# A minibinder for ribonuclease P protein

The starting design is an 87-residue minibinder that lays its third helix and nearby loops against the ribonuclease P protein component of Agrococcus.

Target sequence: MLAKANRIVRGDDFRRIVRTGRRAGGQLAVVHRAEPEAAVARFGFIVSKQVGNAVIRNRVKRRLSEIVRAELPGIETADIVIRALPAAGTADFATLRAGIAPLLVRRS

Starting sequence: SKEEERELKREFERTIKEAFRLAKENRGDPAAKEELRRMAKRLNRIMSKGPRLFSPDEIGSVLDLRDFAEANFPGFDLSAFSFFYDD

The two are predicted to dock like this:
Amino acid sequence: MLAKANRIVRGDDFRRIVRTGRRAGGQLAVVHRAEPEAAVARFGFIVSKQVGNAVIRNRVKRRLSEIVRAELPGIETADIVIRALPAAGTADFATLRAGIAPLLVRRS
Amino acid sequence: SKEEERELKREFERTIKEAFRLAKENRGDPAAKEELRRMAKRLNRIMSKGPRLFSPDEIGSVLDLRDFAEANFPGFDLSAFSFFYDD
């Protein structure tokens, strides 16, 4: 489970990160990375209704949170929003992690 | 105020629902494209008045609308979603 300090919940934080952040995309998600406003990396999740019903969307959100927690040591401090795309709703966990983790790790 | 916030939320809900309805029923139609552009600008004004008011799901709905507009209305002016664009 992702710690409260690593969570983005405020709408104005979501707006700023989506608006000003650098985009990186794949088939399963779009990631927005903005300058940090905290001493630790923070993550927000947007799961489109097109991903599936509420059960599917909650499952995807939980899986994204688990992936982020597992990758956290390799992620440089930033404010990050992950927007799941429809394909994330049908991907198995291993596929989802393989598609998302590279988007989260800083690239030189 | 709380009353102003409730009105912004109602206005948002009405606008986003109508925007999707219009867009889905009129794919590619130039008149619908122009009306959709106006609705996108209205959504921007609503969200700018209460930038902390809108949930990730509501923000996601606007992003979904933008993606739908780009895919289904050739030449759609994406700057109408200025809430999410720099410059």
């Amino acid at each position: 489970m992702l710690a409260k300090a690593n969570r983005i919940v405020r709408g104005d934080d979501f707006r700023r990160i989506v608006r000003t952040g650098r985009r990186a995309g794949g088939q399963l998600a779009v990631v927005h990375r903005a300058e940090p406003e905290a001493a630790v990396a923070r993550f927000g999740f947007i799961v489109s209704k097109q991903v599936g019903n509420a059960v599917i969307r909650n499952r995807v959100k939980r899986r994204l949170s688990e992936i982020v927690r597992a990758e956290l040591p390799g992620i440089e401090t930033a404010d990050i929003v992950i927007r799941a795309l429809p394909a994330a709703g049908t991907a198995d966990f291993a596929t989802l992690r393989a598609g998302i983790a590279p988007l989260l790790v800083r690239r030189s | 105020s709380k009353e102003e916030e409730r009105e912004l939320k109602r206005e948002f809900e009405r606008t986003i629902k109508e925007a999707f309805r219009l867009a889905k029923e009129n794919r590619g139609d130039p008149a619908a494209k122009e009306e959709l552009r106006r609705m996108a600008k209205r959504l921007n004004r609503i969200m700018s008045k209460g930038p902390r008011l809108f949930s990730p799901d509501e923000i996601g709905s606007v992003l979904d609308l933008r993606d739908f507009a780009e895919a289904n209305f050739p030449g759609f002016d994406l700057s109408a979603f200025s809430f999410f664009y720099d410059d």

All structures here are predicted, and the binding outcomes are computed from them rather than measured.

Residues belong to the binder unless marked as the target's. On helix 3, Pro56 and Ile59 rest against target Phe14, Leu63 meets target Val18, and Asp64 and Asp67 form salt bridges with target Arg83. The tail runs past target Arg15, Val18 and Arg19. Each candidate is built from, and compared with, the best design so far: the incumbent.

## Helix 3 and the tail

Would I59V/L63A/F83V/F84M be worth keeping? No, predicted binding declines. Ile59 and Leu63 cover target Phe14 and Val18, while Phe83 and Phe84 meet target Arg15 and Val18. Smaller side chains may cover this patch less well, but the candidate has no reliable pose to check.

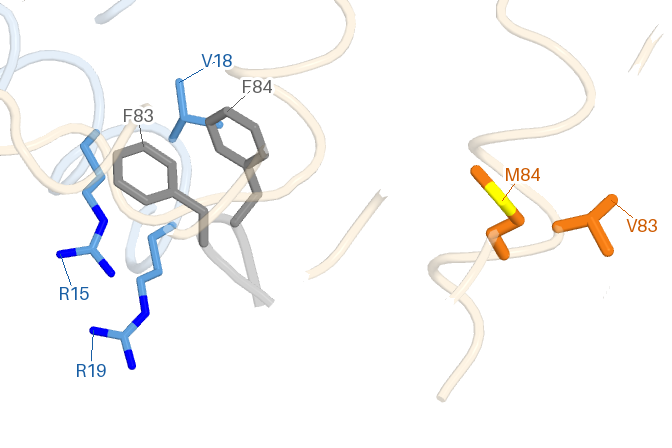
F83V/F84M on the earlier design's pose near target Arg15, Val18 and Arg19, with old side chains gray, new ones orange and target residues blue. Throughout, dashed lines are the polar contacts of just the one model drawn; the text goes by what most predictions agree on, which may be fewer bonds.

Does D57H/Y85Q leave binding better or worse? Worse, the prediction says. Asp57 only grazes target Val47, as Tyr85 does target Arg19, and the candidate's placement is uncertain, so the contacts explain little.

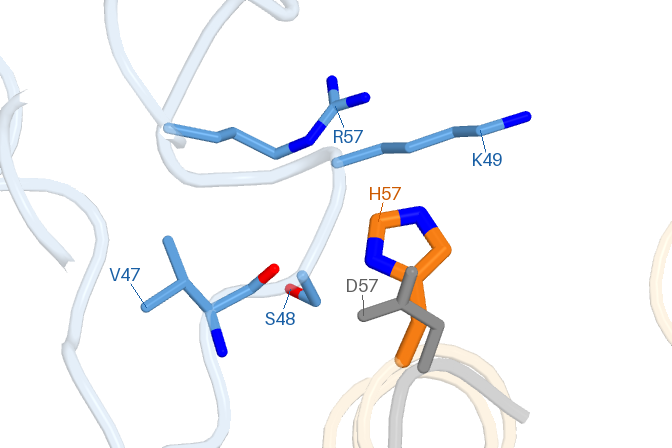
D57H beside target Val47, Ser48, Lys49 and Arg57.

Would you expect Y85P to loosen the binder's hold? No, the predicted hold tightens greatly, and this candidate becomes the incumbent. Tyr85 brushes target Arg19, while Pro85 has no steady partner. The gains lie elsewhere: Pro51 makes a backbone hydrogen bond to target Arg15, Ile59 leans on that arginine, and Phe83 reaches target Val18. Proline restricts the backbone and may set the tail in a helpful shape.

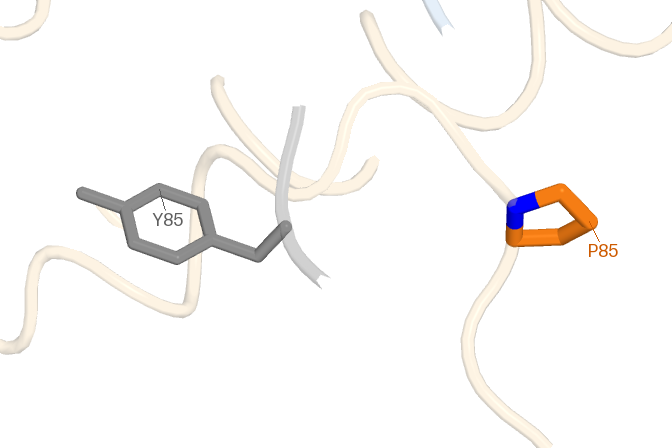
Y85P, with the old binder laid onto the new pose and no target residue near enough to draw.

If K17N/I59M/D64E/F68Y were adopted, would binding benefit? Yes, it is predicted to improve, and these swaps carry forward. Ile59 lies against target Gly11 and Arg15, whereas flexible, nonpolar Met59 meets the ring of target Phe14. Asp64's bonds to target Ser48 and Arg83 give way to Glu64 resting on target Gln50 and Pro86, and Ser61 gains a hydrogen bond to that glutamine. Positions 17 and 68 have no steady contact before or after, though no single swap can take the credit.

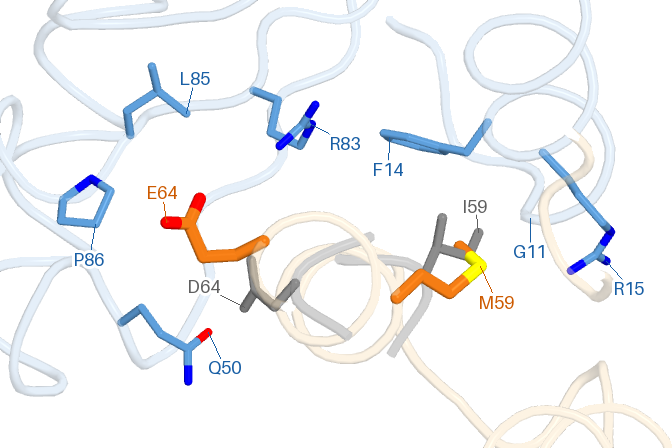
D64E and I59M among target Phe14, Arg15, Gln50, Arg83 and Pro86.

## The contact face of helix 3

Is binding better or worse with P56I/D57W? Far worse in the prediction, with no dependable pose. In the incumbent, Pro56 touches target Phe14, while Asp57 hydrogen-bonds to the backbone of target Val47 and pairs with target Lys61. Tryptophan cannot supply that negative charge, although losing the proline may also matter.

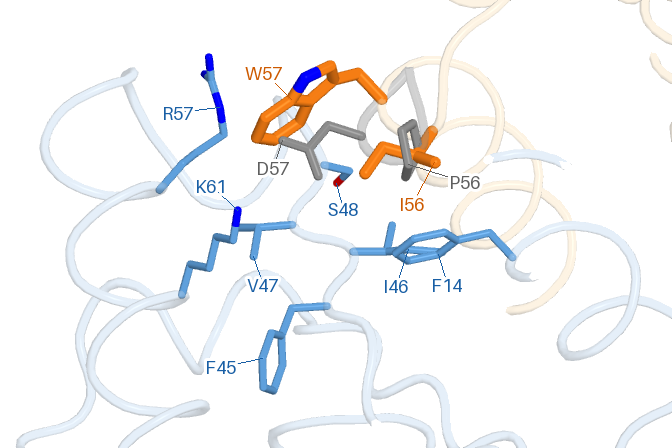
P56I/D57W near target Phe14, Val47 and Lys61.

Should G60L loosen the hold? Yes, the modelled hold loosens sharply. Gly60, which has no side chain, just skims target Ile46 and Ser48. The candidate cannot be placed reliably, but this lone swap suggests that the helix passes too close to the target to admit leucine.

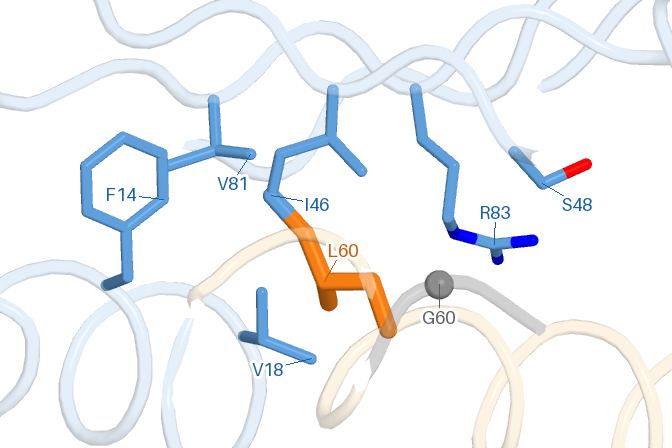
G60L amid target Phe14, Ile46, Ser48 and Arg83.

Is L63G/F84L worth adopting? No, predicted binding falls steeply, and no clear pose emerges. Leu63 nestles against target Val18 and Arg83, and Phe84 against target Arg15. Glycine would remove Leu63's packing and could weaken the helix, a plausible cause that this pair does not isolate.

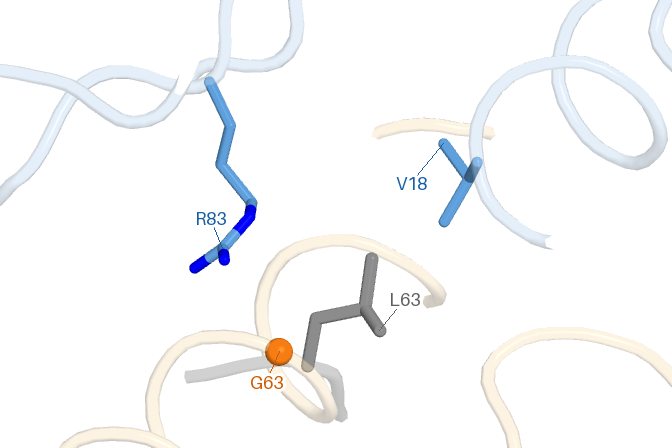
L63G beside target Val18 and Arg83.

Does G60R/F83H bind better or worse than the incumbent? Far worse, by prediction. Arginine puts a long, positive side chain where Gly60 skirts target Ile46 and Ser48, and histidine replaces the ring lying on target Arg15. Crowding at position 60 would fit the leucine result too, but there is no trustworthy pose to confirm it.

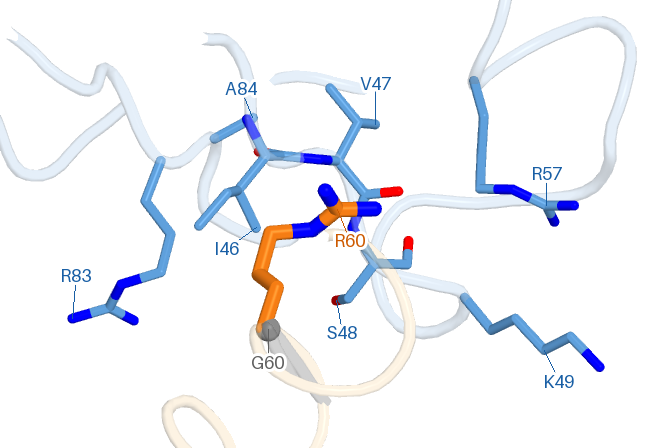
G60R on the earlier design's pose, near target Ile46, Ser48 and Arg83.

## Polar contacts along helix 3

Would you expect S1D/R52D/S61F/P85D to weaken the grip? Yes, the computed grip is much weaker. Phe61 gives up serine's hydrogen bond to target Gln50 and lies against target Lys49 and Arg57. Position 52, previously without a steady partner, brings negative charge near target Asp12. Position 1 stays clear of the target, and position 85 still grazes target Arg19. The lost bond and the repulsion may outweigh new contacts from helix 1 to target Lys49.

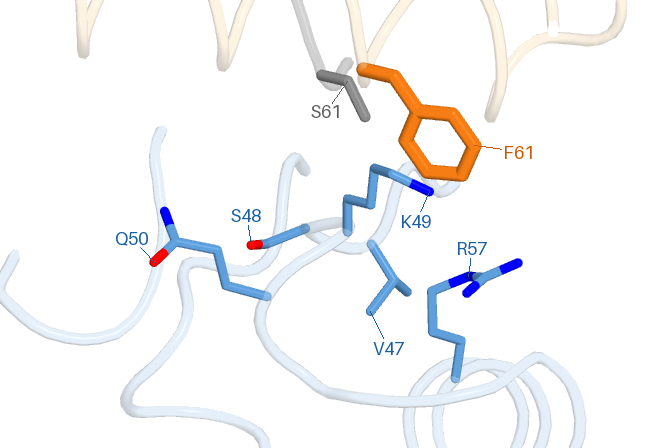
S61F near target Lys49, Gln50 and Arg57.

Would D57G/D67G be worth keeping? No, predicted binding drops heavily. Gly57 loses the bonds to target Val47 and Lys61, and Gly67 loses the salt bridge to target Arg83. Both acids seem suited to this basic surface, although the glycines could also destabilize the helix.

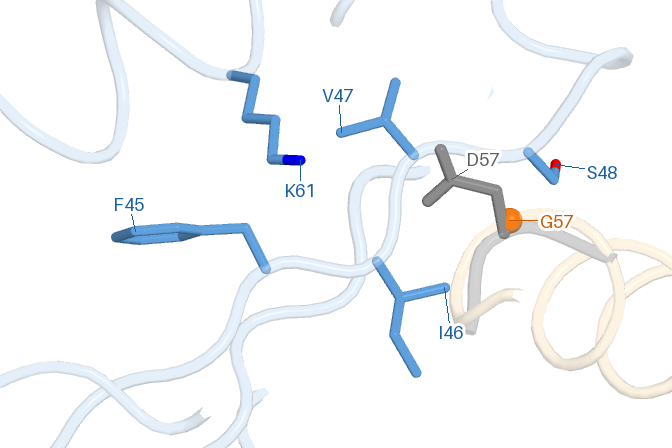
D57G beside target Val47, Ser48 and Lys61.

Does D57W/E64L leave the binder holding the target more or less firmly than the incumbent does? Much less firmly, as modelled. Leu64 keeps glutamate's contact with target Gln50 and Pro86, while Trp57 leans on target Arg57 in place of aspartate's bonds to target Val47 and Lys61. That points toward the binder's position 57 without proving it responsible.

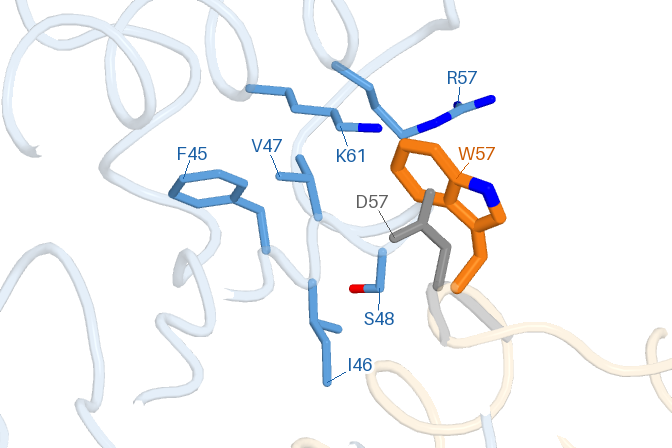
D57W near target Val47, Arg57 and Lys61.

## The tail and the flanks of helix 3

Would N44T/F84L loosen the hold? No, the predicted hold tightens, making this the incumbent. Position 44, on helix 2, has no steady target contact either way. Phe84 lies on target Arg15, whereas Leu84 lies on target Arg19, perhaps seating the tail better, though either swap could contribute. F84L also appeared alongside L63G, which casts more suspicion on that glycine.

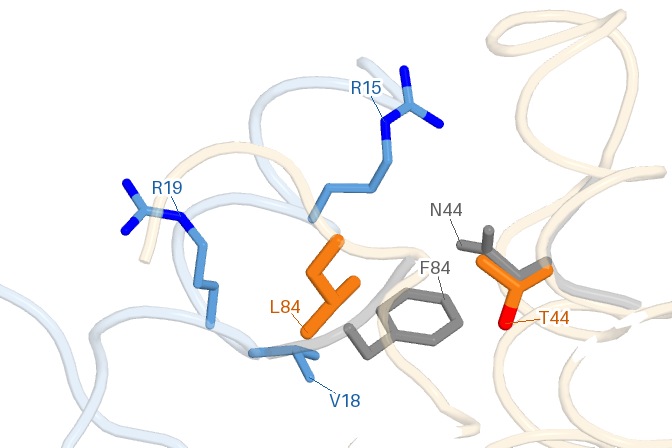
N44T/F84L, with target Arg15, Val18 and Arg19.

If S61Y were adopted, would it earn its place? No, predicted binding declines sharply. Tyrosine trades serine's hydrogen bond to target Gln50 for contact with target Lys49. New hydrogen bonds form elsewhere, but Asp57 loses its bond to target Val47, and Pro51 its bond to target Arg15. As with phenylalanine, a large ring here may disturb how the helix sits.

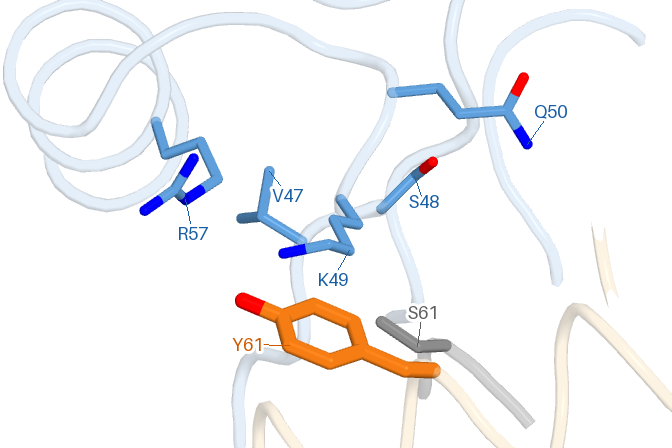
S61Y near target Val47, Lys49 and Gln50.

Is the binder better or worse off with M59I/P85N? Its predicted binding is far worse. In the incumbent, Met59 now spans target Phe14, Arg15 and Val18, while shorter, branched Ile59 reaches only the arginine. Pro85 now touches target Arg15 and makes a backbone hydrogen bond to target Arg19, which Asn85 merely brushes. Either loss could matter.

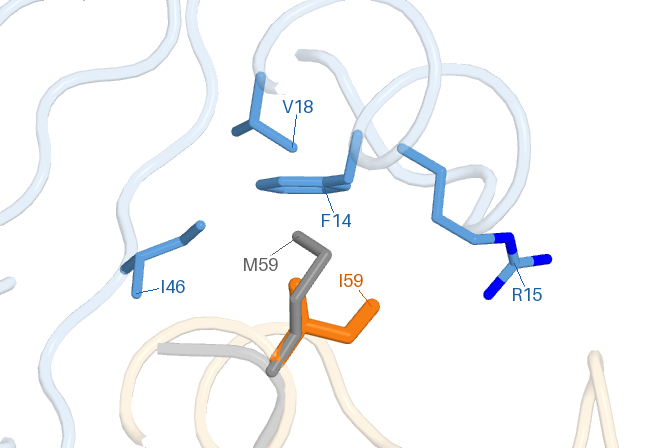
M59I among target Phe14, Arg15, Val18 and Ile46.

Would you expect F20T/D86W to slacken the hold? Yes, the predicted hold slackens greatly. Phe20, on helix 1, rests on target Gln50, which Thr20 scarcely reaches. Asp86 grazes target Arg19, whereas Trp86 settles on target Arg15. Pro51 and Ser61 lose their hydrogen bonds and Met59 leaves target Val18, suggesting a disturbance across the interface.

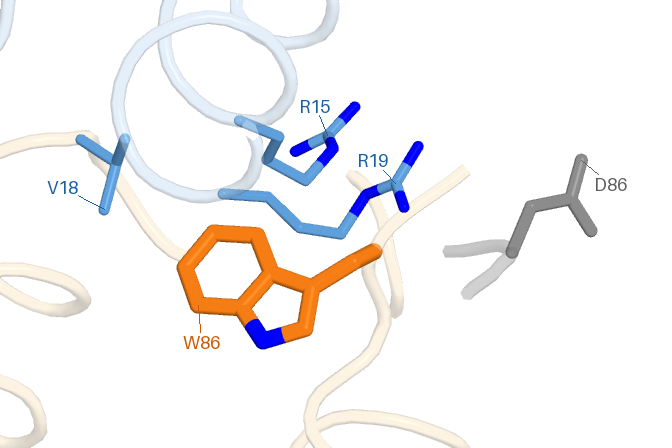
D86W, with the old binder laid onto the new pose, near target Arg15, Val18 and Arg19.

Is M59L/E64D worth keeping? No, computed binding declines. Leu59 retains target Arg15 and Val18 but misses target Phe14. Asp64 exchanges packing against target Gln50 and Pro86 for hydrogen bonds to target Ser48 and Gln50 and a salt bridge with target Arg83. These polar gains apparently do not repay the lost packing.

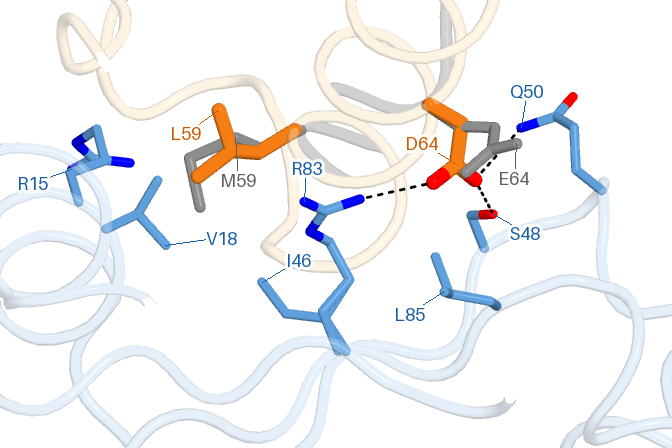
M59L/E64D near target Arg15, Val18, Ser48, Gln50 and Arg83.

## The whole interface

The best design carries Y85P, K17N/I59M/D64E/F68Y and N44T/F84L. It is predicted to bind far better than the start, with a confidently modelled interface.

Final sequence: SKEEERELKREFERTINEAFRLAKENRGDPAAKEELRRMAKRLTRIMSKGPRLFSPDEMGSVLELRDYAEANFPGFDLSAFSFLPDD

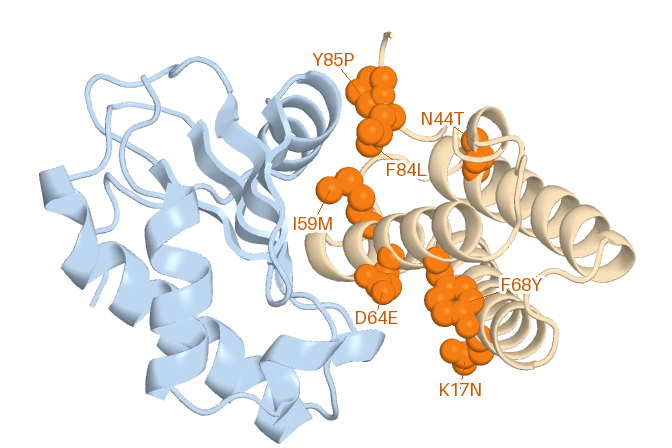
The final complex, with the target pale blue, the binder pale orange and side chains that differ from the start as orange spheres.

The predictions favor a closely seated helix whose nonpolar Pro56, Met59 and Leu63 cover target Phe14 and Val18, with glycine at position 60. They favor acids facing the target's positive charges: Asp57 for target Lys61 and the nearby Val47 backbone, and Asp67 for target Arg23 and Arg83. Glu13 also pairs with target Lys49, though no swap tests it.

Around target Gln50, the preferred set is small, polar Ser61, long Glu64 and aromatic Phe20. In the loops, it is Pro51, Leu84 and Pro85 against target Arg15 and Arg19.

The predictions disfavor bulk at positions 60 and 61, the clearest warning because single swaps show it. Grouped swaps also argue against replacing Asp57, shortening Met59, or stripping Leu63 or Asp67 down to glycine.